Scientist: This site on the lipoprotein-releasing system ATP-binding protein LolD 1, from Rhodopseudomonas palustris, mixes hydrophobic patches with charges of both signs. How can a minibinder satisfy them together?

The target is: MADVLKLDGIRKSYNVGTPVETEVLHGIDLTMQRGDFLALMGPSGSGKSTLLNIIGLLDRPTGGRLLINGEDTGQLSDSALTHLRGHAIGFVFQYHYLISAFTARENVMMPMLVDRGRPDAAMEKRADELLDRVGLSRWRNNSATNMSGGQQQRVAVARALAMDPDLVLADEPTGNLDTKSANDVFELMRQINRERGTTFLLVTHNDDLAERCDRIVRVVDGKIAG

The starting binder is: GPELSEEEEEELQEERDQAGRAYGMAKEWLDAFEEYLKDELESGEASEEDIEFLRKEVEELQKILAELEAIMNQ

Here is the predicted structure of the unmutated complex.
């Protein structure tokens, strides 16, 4: 069993060295193994958003250790951290943020283009395979504006998988969808997790969806609760 | 700005936070393509089609970042 994610005593303060310095995370311990499908919950102001930024490698902790696949991220330069983020972490947001001028295929290719600079046949094949996995083979040449909200979110899921990440962070991924579409996108992510072993961290306010995850982690006042 | 309920302020803050995370990702994408564009222009070996592709990518990402900044600053 390999730990995909390990937070060891993670602390985060803002405005360090100023009169308004504030500690938001007060020692977070969290471990995720490959294949985990974990729900993260917490009220506004709990530190949940700060925690998500740290796990996503978008911000650094002020204390403790964050390890991705056993690699201590605190030892990495900014450029090495950026490279790790692009390869190890896939992101799904509440709003899809697809490039409206691009087709579904082109949107899925974006992380690969960032990594390699120019499109090639292997990238197109990978994007087509991912679109097939999310049930959108017929829509691969459609622009983002010619797709339903549920379809757009499925493209965003495929895009998050483009670099074969160790962890997908899904930040309220169904929050803008009607009930049927939300369930369909959730089940899609669950199917990918079960069939491919992809590790998911799902941030949600929806108790029903959270109960369908492997476990629930709650953040309250900068700490893991229960 | 107009007075908001506590619930409305929390929703706006969550929206800003989500936009901030998306901004971070899109900014990283933009920085990579700007570097690729710079390298191709300096080499002088890239085709006009390759340069136009990179310029298009930069332009589209700039539009996304502008939209995200607006949300972050609301």
């Amino acid at each position: 069993m390999a730990d995909v994610l390990k937070l060891d005593g993670i602390r985060k303060s803002y405005n360090v060295g100023t009169p308004v310095e504030t500690e938001v995370l007060h020692g977070i311990d969290l471990t995720m193994q490959r294949g985990d499908f974990l729900a993260l919950m917490g009220p506004s102001g709990s530190g949940k958003s700060t925690l998500l930024n740290i796990i996503g490698l978008l911000d650094r902790p002020t204390g403790g250790r964050l390890l991705i696949n056993g690699e201590d991220t605190g030892q990495l330069s900014d450029s090495a951290l950026t490279h790790l983020r692009g390869h190890a972490i896939g992101f799904v947001f509440q709003y899809h943020y697809l490039i409206s001028a691009f087709t579904a295929r082109e949107n899925v290719m974006m992380p690969m283009l960032v990594d390699r600079g120019r499109p090639d046949a292997a990238m197109e094949k990978r994007a087509d395979e991912l679109l097939d996995r999310v049930g959108l083979s017929r829509w691969r040449n459609n622009s983002a504006t010619n797709m339903s909200g549920g379809q757009q979110q499925r493209v965003a899921v495929a895009r998050a998988l483009a670099m074969d990440p160790d962890l997908v962070l899904a930040d309220e991924p169904t929050g803008n969808l009607d009930t049927k579409s939300a369930n369909d996108v959730f089940e899609l992510m669950r199917q990918i997790n079960r069939e491919r072993g992809t590790t998911f961290l799902l941030v949600t306010h929806n108790d029903d969806l959270a109960e369908r995850c492997d476990r629930i982690v709650r953040v309250v006042d900068g700490k893991i609760a229960g | 700005g107009p007075e908001l309920s506590e619930e409305e302020e929390e929703e706006l803050q969550e929206e800003r936070d989500q936009a901030g995370r998306a901004y971070g990702m899109a900014k990283e994408w933009l920085d990579a393509f700007e570097e690729y564009l710079k390298d191709e222009l300096e080499s002088g070996e890239a085709s006009e089609e390759d340069i136009e592709f990179l310029r298009k990518e930069v332009e589209e990402l700039q539009k996304i970042l502008a939209e995200l900044e607006a949300i972050m600053n609301q």

Colleague: Every structure and binding effect here is computed, with nothing measured. Edited residues are the binder's, and those they contact are the target's.

Scientist: Take E28D with K56E. E28 on helix 1 salt-bridges R85, and K56 on helix 2 grazes A101 and F102.

Colleague: The pair is predicted to be beneficial and enters the parent sequence. D28 keeps the bridge, while E56 rests against F102. A shorter acid or closer packing may help, but neither edit is isolated.

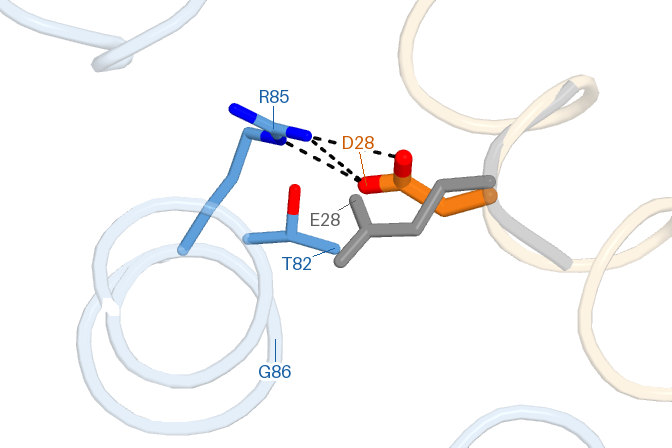
E28D near target T82, R85 and G86, with the old side chain gray, the new orange and target residues blue. The close-ups each come from a single predicted structure, whose polar contacts are dashed; the discussion ignores those that don't recur across predictions.

Scientist: What about I71R, where isoleucine brushes Y97?

Colleague: Predicted affinity is about the same, so the parent sequence stands. Arginine also just brushes Y97, suggesting a peripheral position.

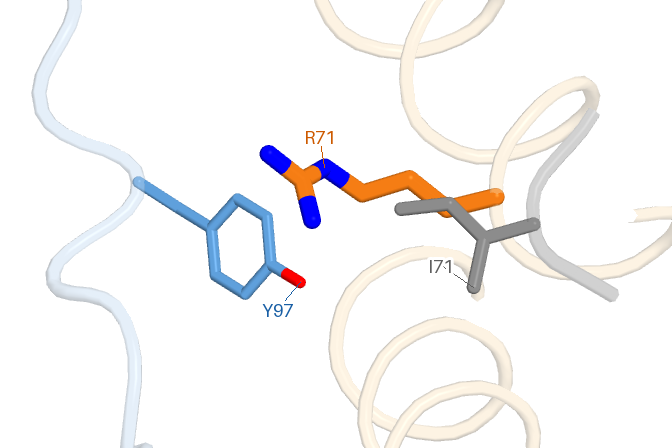
I71R beside target Y97.

Scientist: And E40D, F53I and E56S? E40 pairs with R118, F53 grazes L113, and E56 meets F102.

Colleague: They are predicted to be neutral and are dropped. D40 retains the salt bridge, while I53 and S56 make no steady contact, so the lost packing seems dispensable.

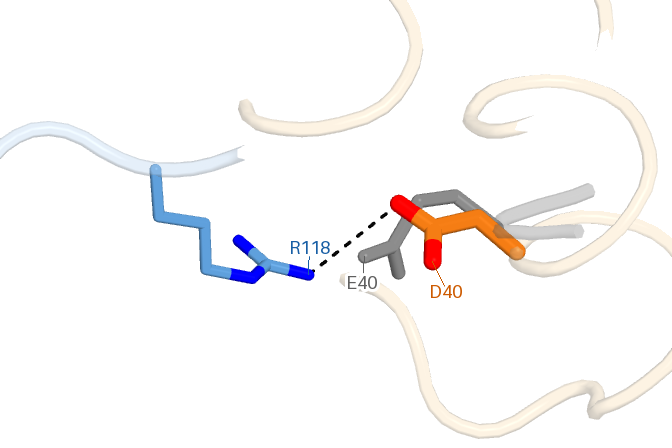
E40D beside target R118.

Scientist: Consider E10L, D28W and L54W. E10 touches S44, D28 bridges to R85, and L54 has no steady partner.

Colleague: Predicted affinity is far lower, and the mutant is discarded. L10 scarcely reaches S44, W28 meets L57, L58 and R85, and W54 lies against L113 and the G117 loop. The R85 bridge disappears, and binder R21 loses N53 and L58. Added bulk may disrupt polar pairing, though no single edit can be blamed.

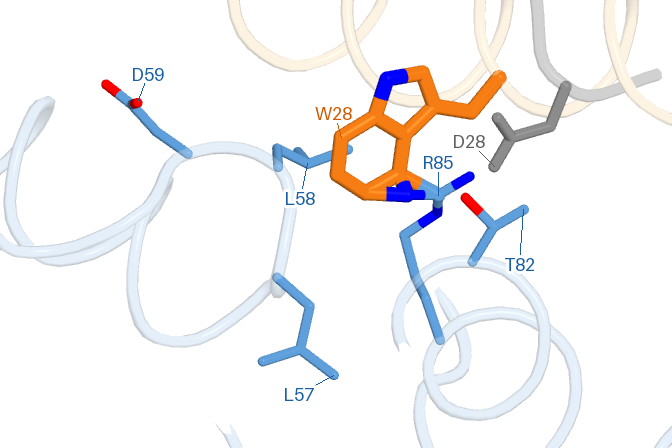
D28W among target L57, L58, D59, T82 and R85.

Scientist: How do A22Y and E56V fare? A22 sits against F93 and Y97, and E56 against F102.

Colleague: That mutant is inferior by the score and is set aside. Y22 keeps both partners and hydrogen-bonds to the Y97 backbone, while V56 hardly reaches F102. Since serine at 56 was tolerated in combination, crowding at 22 seems the likelier cause.

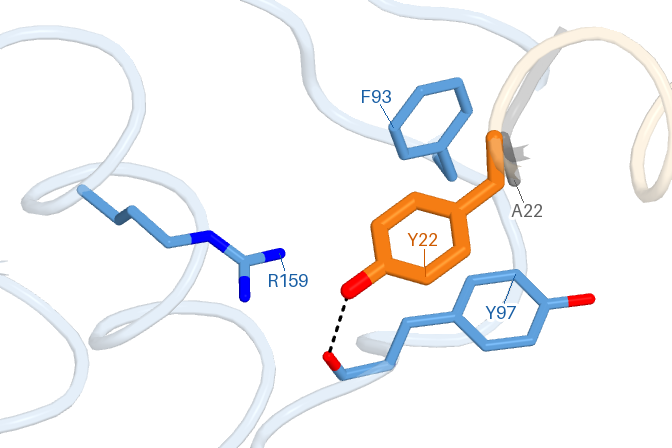
A22Y near target F93, Y97 and R159.

Scientist: What of Y36R with E56Y? Y36 touches V114 and G117 and hydrogen-bonds to the V114 backbone; E56 contacts F102.

Colleague: The predicted effect is neutral, so neither stays. R36 bonds to the backbone of L113 and V114, and Y56 covers A101 and F102. Arginine plausibly replaces tyrosine as a long hydrogen-bond donor.

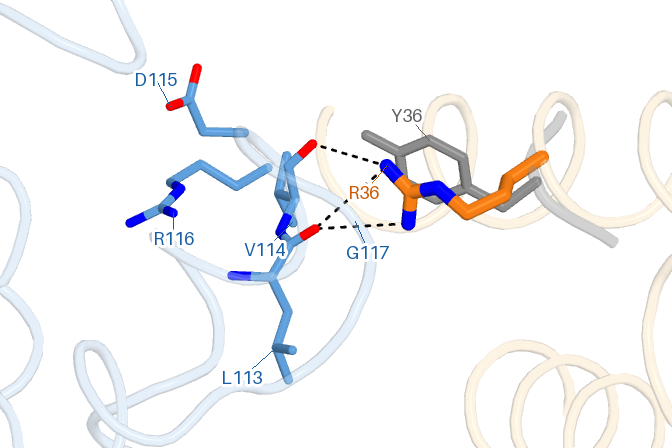
Y36R beside target residues L113 through G117.

Scientist: And R21H with L68M? R21 salt-bridges D171, hydrogen-bonds to S49 and N53, and touches L52 and L58. L68 rests on Y97.

Colleague: They score level with the parent sequence, which is retained. H21 hydrogen-bonds to S49 and D171, perhaps offsetting the lost bridge, and M68 still meets Y97.

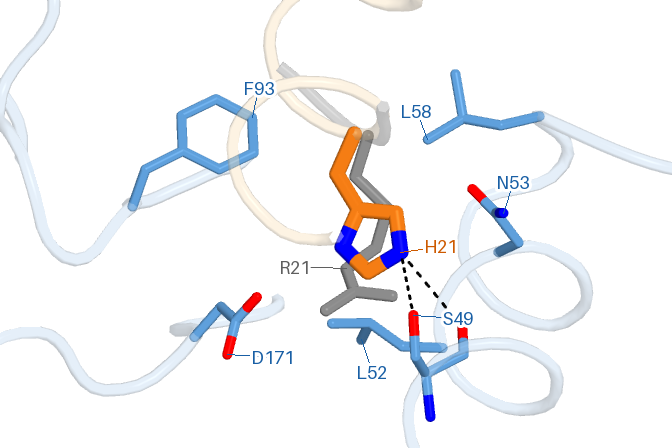
R21H among target S49, L52, N53, F93 and D171.

Scientist: Suppose R21H comes with Y36D, changing the residues that hold D171 and the V114 backbone.

Colleague: This mutant is far inferior by the score and is dropped. H21 bonds to N53 and D171, but D36 only skims L113 and G117. Histidine's earlier tolerance points toward Y36D, without isolating it: aspartate is short and cannot donate to backbone carbonyls.

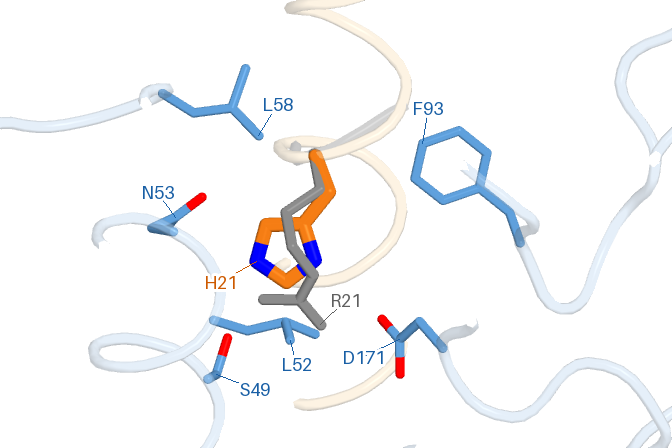
R21H among target L52, N53, L58, F93 and D171.

Scientist: Take Q18R, W29D and L54Y. Q18 contacts Q94 and D171, W29 lies against M110, V114 and R159, and L54 lacks a steady partner.

Colleague: Predicted affinity hardly moves, and none is kept. R18 bonds to Q94 and reaches D171 and E172, D29 retains only V114, and Y54 bonds to R118 and the G117 backbone. Those gains may mask a cost of losing tryptophan.

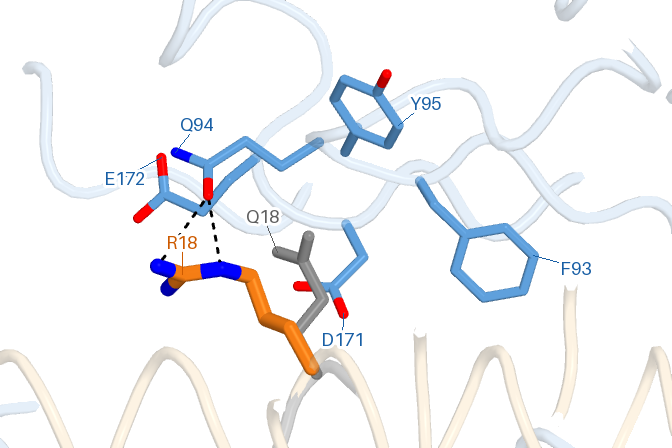
Q18R near target Q94, D171 and E172.

Scientist: What does I64V do alone? I64 lightly touches Y97, L98 and I99.

Colleague: It is predicted to be slightly beneficial and joins the parent sequence. V64 only grazes I99, while binder M25 gains F91, F53 gains P119, and L61 trades M110 for I99. The smaller side chain may let the helices settle differently.

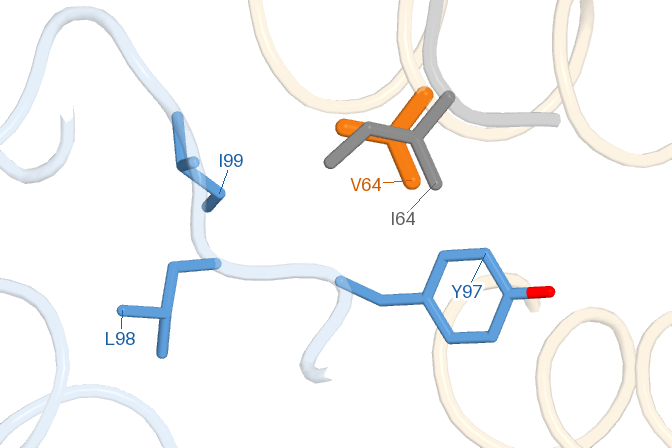
I64V beside target Y97, L98 and I99.

Scientist: How about A26F, E57N and V64I? A26 has no steady contact, E57 meets F102, and V64 grazes I99.

Colleague: Predicted affinity is higher, so all three carry forward, restoring isoleucine at 64. F26 reaches Y97, N57 keeps F102, and I64 settles against I99. Binder W29 also gains P111. The new aromatic contact is a plausible reason, but the edits are not separated.

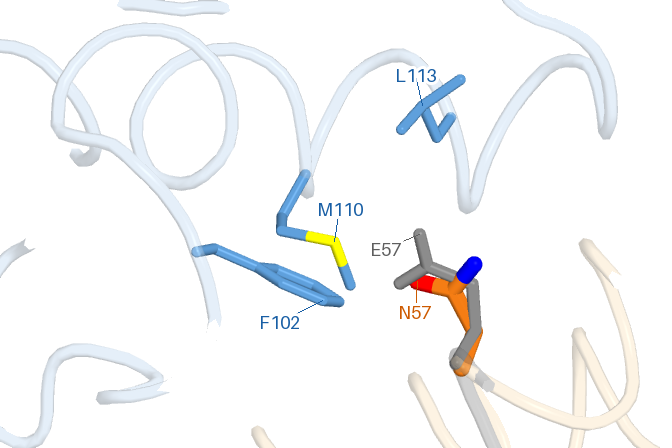
E57N near target F102, M110 and L113.

Scientist: And A32Y, where alanine just reaches V114?

Colleague: It is predicted to be neutral and is left out. Y32 makes fuller contact with V114, so the contacts alone do not explain the tie.

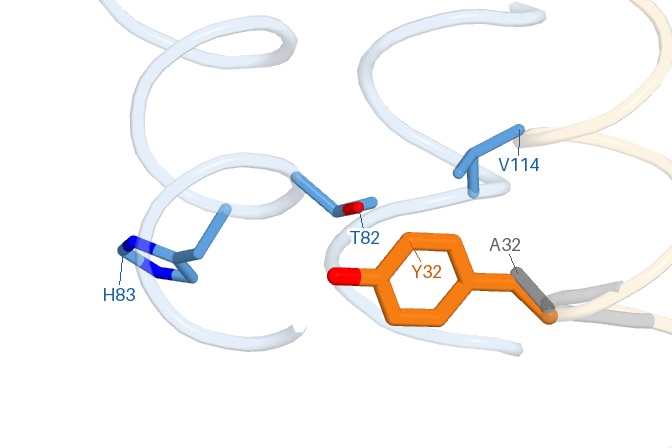
A32Y near target T82, H83 and V114.

Scientist: Consider Q18E, E60Q and I71V. Q18 bonds to Q94 and touches D171, E60 contacts I99, A101 and F102, and I71 brushes Y97.

Colleague: The score is essentially unchanged, and the parent sequence stays. E18 bonds to the Q94 backbone but sits near the like-charged D171, effects that may cancel. Q60 keeps the same partners, and V71 loses touch.

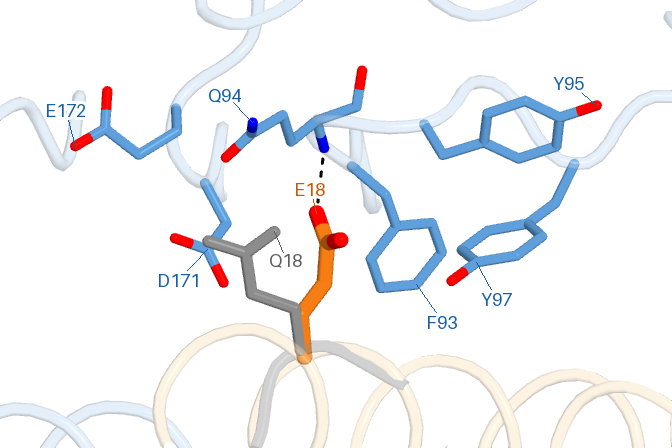
Q18E near target F93, Q94 and D171.

Scientist: What about W29L with N57Y? W29 spans M110, P111, V114 and R159, and N57 touches F102.

Colleague: The pair is predicted to be deleterious and is not adopted. L29 loses P111 and R159, while Y57 adds M110, L113 and a bond to the E106 backbone. Binder F33 loses V114, and binder L61 loses M110. Disturbed hydrophobic packing may be responsible, but aspartate at 29 was tolerated in another combination, so losing tryptophan need not be the cause.

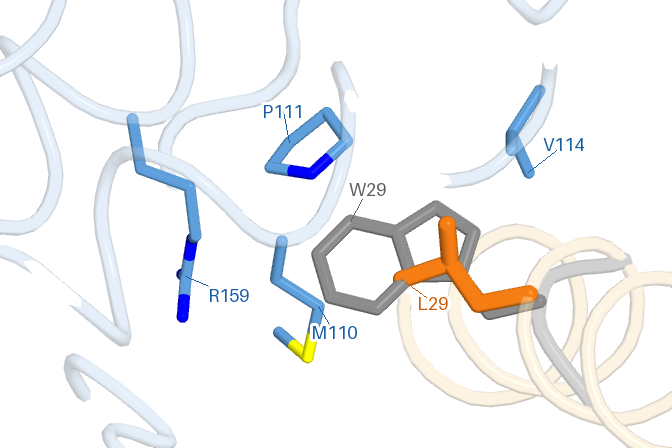
W29L among target M110, P111, V114 and R159.

Scientist: Which design ranks highest overall?

Colleague: The one carrying A26F, E28D, K56E and E57N, whose predicted affinity is far higher than the start's: GPELSEEEEEELQEERDQAGRAYGMFKDWLDAFEEYLKDELESGEASEEDIEFLRENVEELQKILAELEAIMNQ

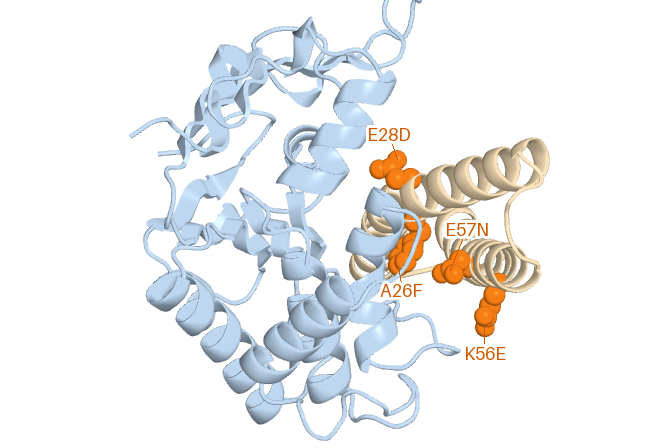
The final complex, with the target pale blue, the binder pale orange and side chains differing from the start as orange spheres.

Scientist: So what does this target want from a binder?

Colleague: The predictions favor a hydrophobic face on helix 1: small A22 with M25 and F26 against target F91, F93 and Y97, then W29 and F33 over target M110 and V114. Polar anchors flank it, with a hydrogen-bond donor at 21 for target S49 and D171, an acid at 28 for R85, and a long donor at 36 for the V114 backbone. Helix 2 covers the target's Y97 to F102 loop with polar side chains at 56, 57 and 60 and aliphatic ones at 64 and 68.

Judging from combined edits, the predictions disfavor bulky aromatics at 22 or 28, aspartate at 36, and leucine at 29 paired with tyrosine at 57.